Q: The target is bacterial 4-oxalocrotonate tautomerase: MIVYKCLVNGRIAEPARERVREGLQRINAARFGVPPESLSVEFTEVAPGLWFTAGEPSQASMVLGSVPAGTDQPSRIALMDEVARMFSEITGAPYHDVMVVAADRSGA

The starting minibinder is: SDLEQLLAVLDTLIEFVQDEDDKKALKELKKKAENGELTPEDVEKMPPRIELELQDGIYYLEIKFDDDDGDLIFRFYKEDDPDNYHELIFNLN

A: Every structure and outcome here is computed, not measured.

Q: In round 1, how does the prediction tag Q5H/E15F/L88D/F90A: better, worse or tie?

A: Far worse, with no reliable bound structure. In the starting binder, Gln5, Leu88 and Phe90 all touch target Leu50, and Glu15 forms a salt bridge with target Lys5. Putting a charge on that greasy patch, shrinking Phe90 and removing the bridge could each contribute. The starting design remains the current lead.

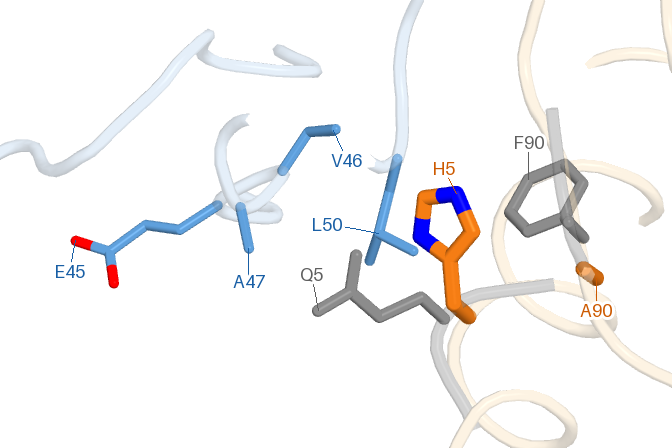
Q5H and F90A near target Val46, Ala47 and Leu50, with old side chains gray, new ones orange and target residues blue. Dashes in these pictures mark polar contacts in a single prediction; the discussion ignores those that don't recur across predictions.

Q: Is Q5M/E87M predicted to help or hurt?

A: It hurts and is dropped. Gln5, on the binder's first helix, hydrogen-bonds to the backbone of target Ala47. Methionine still lies against target Val46 and Leu50 but cannot replace that bond. On the binder's fourth strand, Met87 keeps the backbone pairing with target Phe52. The lost bond is a plausible cause, though neither mutation is isolated.

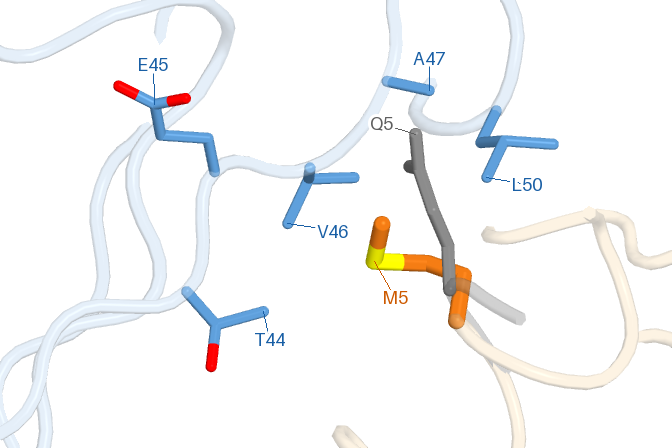
Q5M beside target Glu45, Val46, Ala47 and Leu50.

Q: If the current lead acquires Q5Y/F16I/F76V/H86F, which way does predicted binding move?

A: Sharply downward, and the binder's placement becomes uncertain. In the current lead, which stays, Phe16 covers target Leu64 and Gly65, Phe76 meets target Met62 and Met99, and His86 hydrogen-bonds to target Thr53. Smaller side chains at 16 and 76 probably leave gaps, Phe86 cannot make histidine's bond, and Tyr5 replaces the glutamine that holds target Ala47.

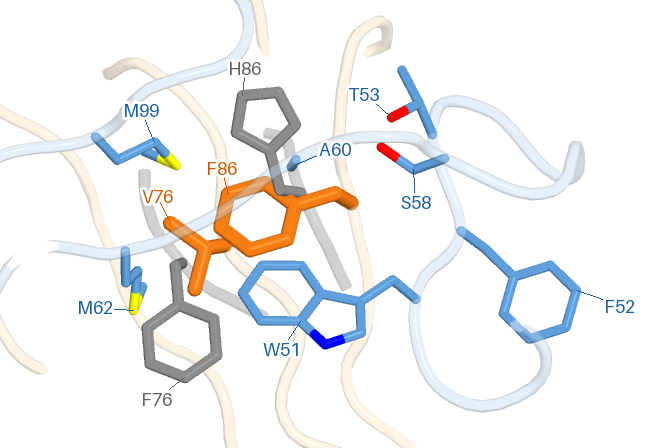
H86F and F76V near target Thr53, Ala60, Met62 and Met99.

Q: Would E53M/Q55D be expected to bind better or worse than the current lead?

A: About the same, so it is not adopted. Binder Met53 keeps glutamate's contacts with target Met80, Val101 and Ala102 but loses the hydrogen bond to the Ala102 backbone. In the adjoining loop, Asp55 gives up glutamine's bonds to target Arg76 and Asp104 and sits near the latter's like charge. These contacts don't explain the tie.

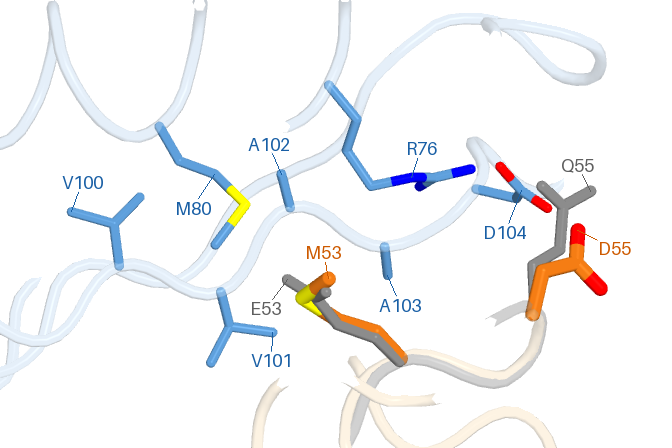
E53M and Q55D near target Arg76, Met80, Ala102 and Asp104.

Q: Is E15D/Q18M/N84R/E87K a better binder in the prediction?

A: No, a poorer one, and it is set aside. Binder Asp15 still bridges to target Lys5, Met18 loses a faint contact with target Ala103 and Asp104, and Arg84 gains a salt bridge to target Asp97. Lys87 reverses a charge while keeping its backbone pairing with target Phe52. Binder Thr12 and Leu52 lose contact with target Leu64 and Val101 respectively, which may outweigh the new bridge.

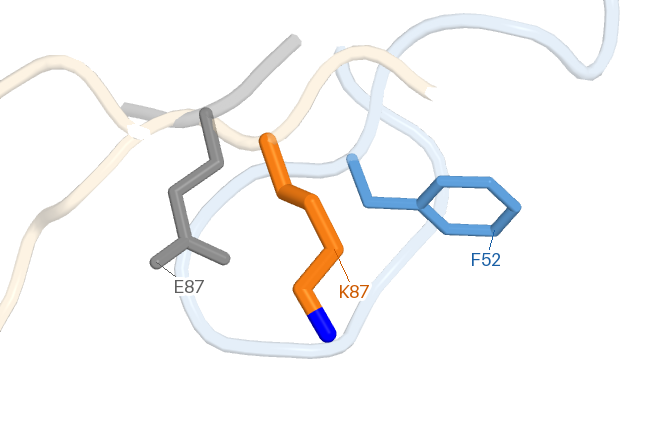
E87K beside target Phe52.

Q: Which predicted tag goes on L54T in round 6?

A: Better, and it becomes the current lead. Leu54, in a binder loop, has no lasting target contact, whereas threonine reaches target Met99. Its neighbours shift too: Glu53 gains a salt bridge with target Arg76 and backbone pairing with target Ala102, while Gln55 meets target Met80. A small polar residue seems to let this stretch settle against the target's strand.

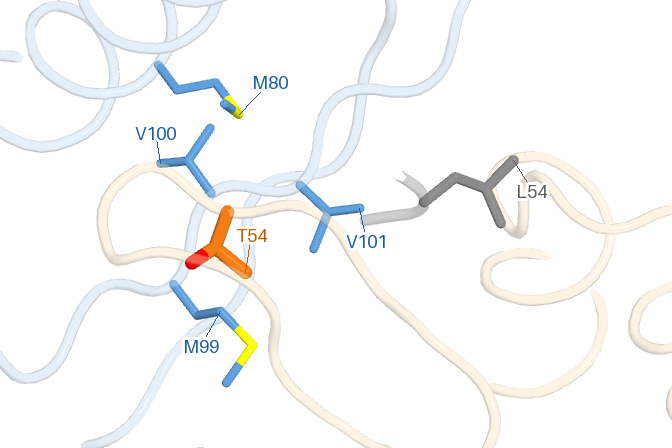
L54T near target Met80, Met99, Val100 and Val101, with the old binder laid onto the new pose.

Q: Does T12I/Q18E/P40K/T54V help or hurt predicted binding?

A: It hurts, so Thr54 stays. Binder Ile12 touches target Lys5, Leu7 and Leu64 as threonine does, Glu18 brings a like charge near target Asp104, and position 40 stays off the interface. Val54, lacking threonine's hydroxyl, contacts target Asp104 instead of Met99, and binder Glu53 loses its backbone pairing with target Ala102. That loop shift may be the cost.

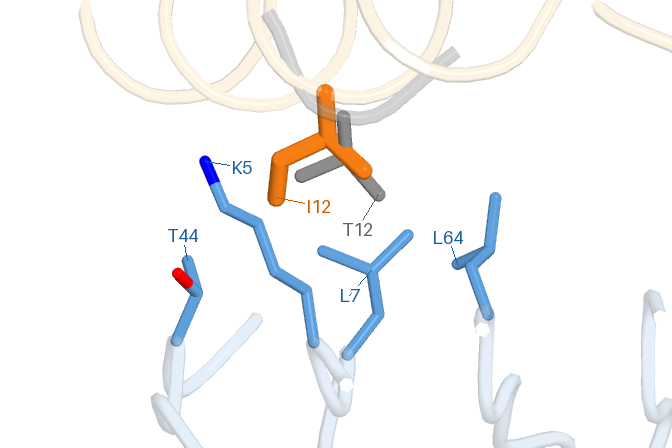
T12I among target Lys5, Leu7, Thr44 and Leu64.

Q: Suppose the current lead takes on L52I/E53D/F76S/E87D. Where does predicted binding go?

A: Far downward, so none is kept. Binder Ile52 retains target Val101, and Asp87 retains its pairing with target Phe52. The shorter Asp53 still bridges to target Arg76 but loses Met80 and Ala102. Ser76, on the binder's third strand, leaves target Met62 and only grazes Met99. Uncovering these nonpolar methionines is a likely contributor.

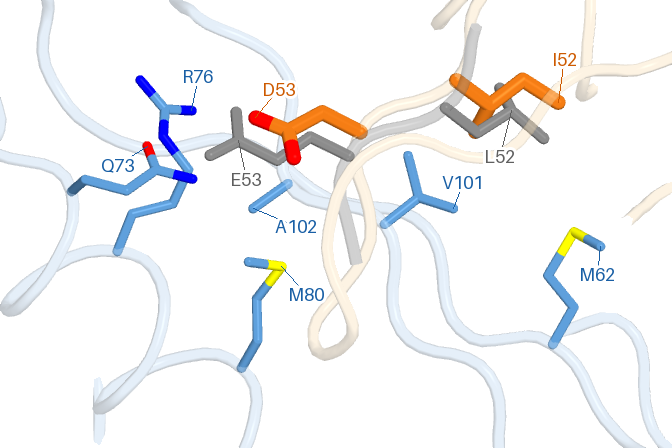
E53D and L52I near target Arg76, Met80, Val101 and Ala102.

Q: Would Y59R/F76Y bind better or worse, according to the prediction?

A: Better, making it the current lead. Binder Tyr76 keeps a ring against target Met62 and Met99 and adds a hydrogen bond to target Trp51. Arg59, on the binder's second strand, touches Met99 as tyrosine does, something its long carbon stem allows. Binder Gln18 also gains a bond to target Arg76. The credit cannot be divided between the mutations.

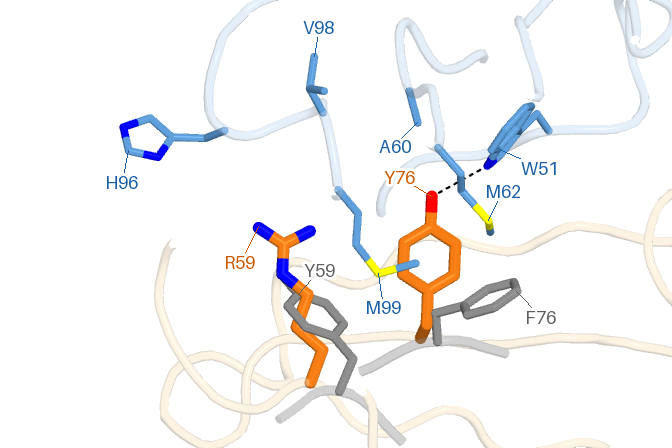
F76Y and Y59R near target Trp51, Met62 and Met99.

Q: Is the Q55N version predicted to be the better binder?

A: No, they are on par, and Gln55 stays. That binder residue now hydrogen-bonds to the backbone of target Val98 and Val100. The shorter asparagine preserves those bonds and adds backbone pairing with Val100, but loses target Asp81, Ala84 and Tyr95. Gains and losses appear to cancel.

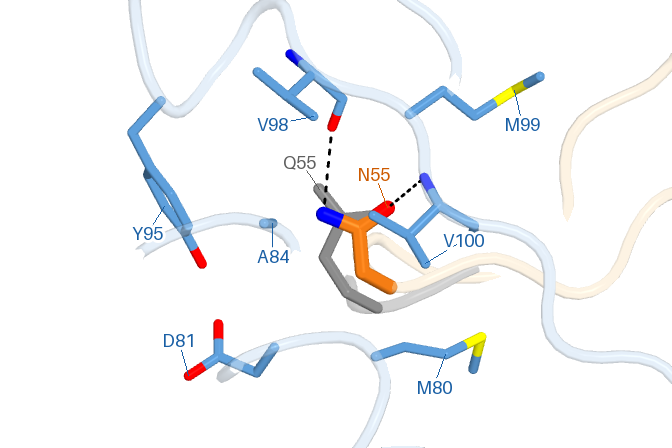
Q55N near target Met80, Val98 and Val100.

Q: For round 11, is T12V/E15S/Q55L/E87Q tagged better, worse or tie?

A: Far worse in the prediction, and it is discarded. Binder Val12 and Gln87 keep their predecessors' contacts, while Ser15 reduces the salt bridge with target Lys5 to a hydrogen bond. Leu55 rests against target Ile77, Met80 and Asp81, but has no amide for the backbone of target Val98 and Val100. Those polar losses plausibly contribute.

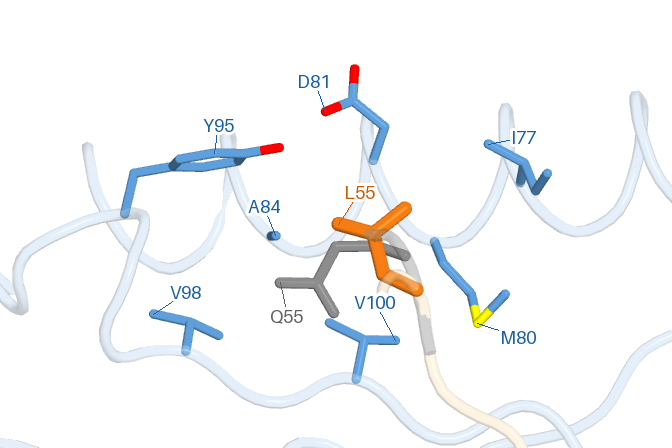
Q55L near target Ile77, Met80, Asp81 and Val100.

Q: Is Q18E alone expected to help or hurt?

A: Neither, so the current lead stands. In the binder loop after the first helix, glutamate turns a hydrogen bond with target Arg76 into a salt bridge, keeping contact with target Ala103 and the bond to the Asp104 backbone. Having that acidic residue nearby may offset the attraction.

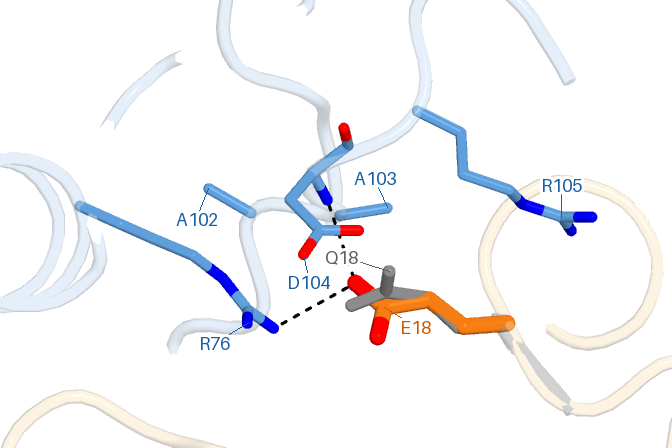
Q18E near target Arg76, Ala103 and Asp104.

Q: If the current lead gains Q18E/Q55N/Y76F/D83G, which way does modelled binding move?

A: Upward, and this becomes the current lead. Binder Glu18 holds the target Asp104 backbone despite their like charges, and Asn55 pairs with target Val100. Phe76 gives up the bond to target Trp51 but still covers Met62 and Met99, so the hydroxyl appears dispensable. Gly83, like aspartate, merely brushes target Ala54. Binder Leu52, His86 and Leu88 gain contacts with target Val101, Met99 and Leu50 respectively. Since Q18E and Q55N each tie alone, the gain may come from the other mutations or from the combination.

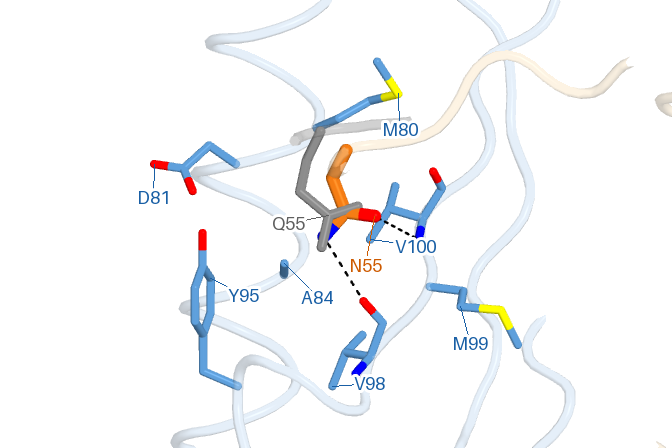
Q55N beside target Met80, Val98, Met99 and Val100.

Q: Would Y85V/E87M be predicted to bind better or worse?

A: Worse, and it is not carried forward. Binder Val85 keeps the backbone pairing with target Ala54 but loses the close contact that tyrosine makes there. Met87 keeps its own pairing and adds contact with target Phe52. Losing the ring may matter, though E87M also appears in round 2's poorer variant.

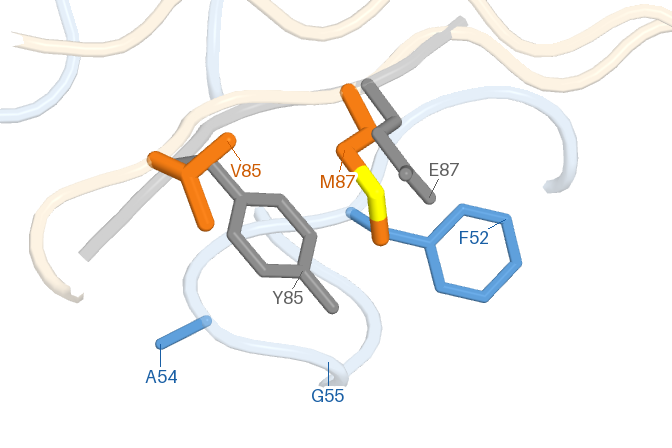
Y85V and E87M near target Phe52, Ala54 and Gly55.

Q: Does E18L/R59Q come out as the better binder in the prediction?

A: No, a much poorer one, so both are dropped. Binder Leu18 still touches target Ala103 and removes the charge repulsion, but cannot hydrogen-bond to the target Asp104 backbone. Gln59 still reaches target Met99 but lacks arginine's charge, and binder His86 loses Met99. Either the missing bond or the missing charge could be responsible.

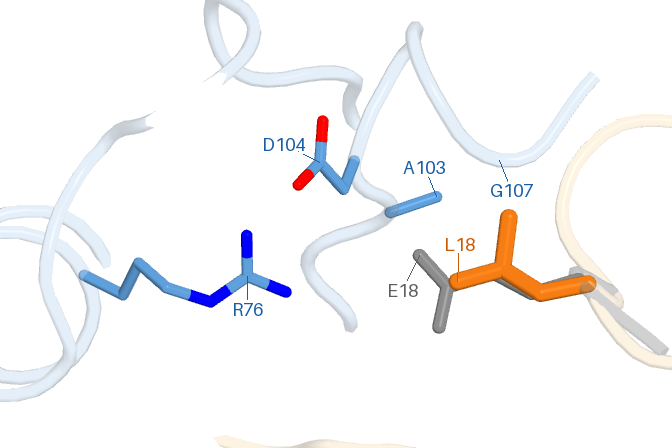
E18L near target Arg76, Ala103 and Asp104.

Q: How does the prediction tag E87Y in round 16?

A: Far worse, so Glu87 stays. The binder's tyrosine keeps the backbone pairing with target Phe52 and adds contact with that residue, so the contacts don't account for the drop. Every variant replacing Glu87 fares worse, but only this one isolates the position.

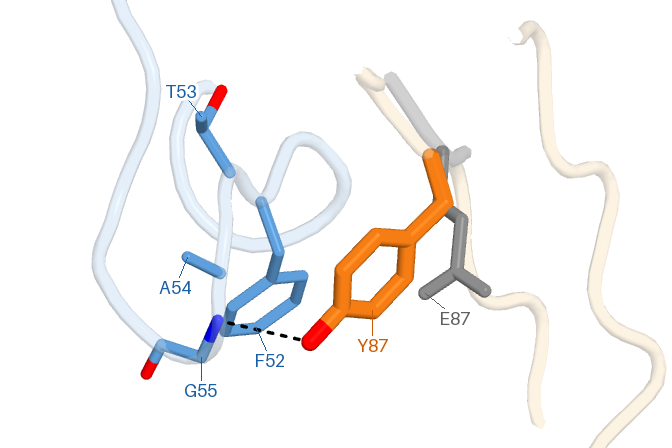
E87Y near target Phe52, Thr53 and Ala54.

Q: Is T54Y predicted to help or hurt?

A: It hurts badly and is rejected. Binder Thr54 now only skims target Met80, Val100 and Val101, while tyrosine finds no stable contact. The binder shifts, with Thr12, Phe16 and Glu18 losing target Leu64, Lys5 and Ala103 respectively. Like leucine, tyrosine may be too bulky for this loop to seat well.

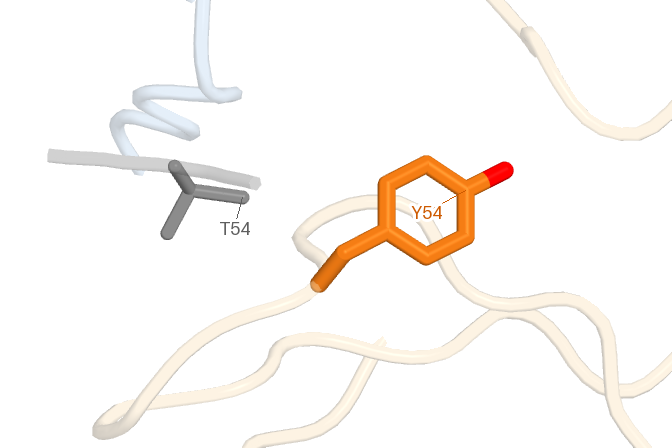
T54Y, with the old binder laid onto the new pose and no target residue close enough to draw.

Q: Which design is best overall?

A: The one from round 13, which has a confidently modelled interface and is predicted to bind far better than the start. It carries Q18E/L54T/Q55N/Y59R/D83G: SDLEQLLAVLDTLIEFVEDEDDKKALKELKKKAENGELTPEDVEKMPPRIELETNDGIRYLEIKFDDDDGDLIFRFYKEDDPGNYHELIFNLN

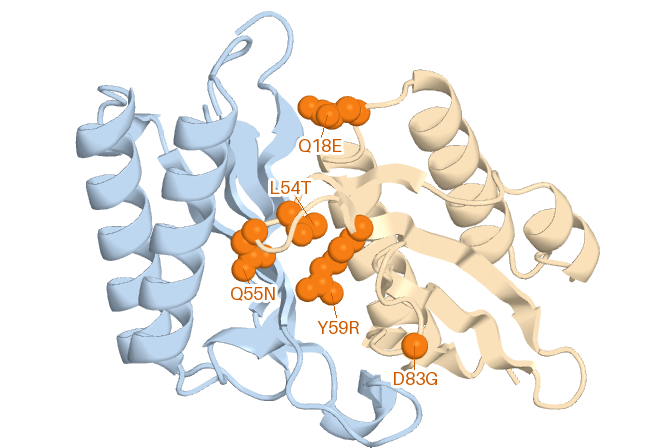
The whole final complex, with the target pale blue, the binder pale orange and side chains that differ from the start as orange spheres.

Q: What does this target want from a binder?

A: The predictions favor backbone pairing in two places: binder Tyr85, Glu87 and Ile89 along target Ala54, Phe52 and Leu50, and binder Glu53 and Asn55 along target Ala102 and Val100. Between these edges they favor nonpolar cover, with binder Phe16 over target Leu64, an aromatic ring at binder 76 over target Met62 and Met99, and binder Leu88 and Phe90 at target Leu50.

The favored polar anchors on the binder are Gln5 for target Ala47, Glu15 for target Lys5, His86 for target Thr53, glutamine or glutamate at 18 for target Asp104, and an amide at 55 for target Val98 and Val100. Binder Arg59 accompanies these at target Met99. Most of these preferences are inferred from grouped mutations.

The clearest evidence favors small, polar threonine at binder 54 and keeping glutamate at 87. The predictions argue against tyrosine at either position and, less directly, against shrinking the nonpolar cover or swapping backbone-bonding side chains for greasy ones.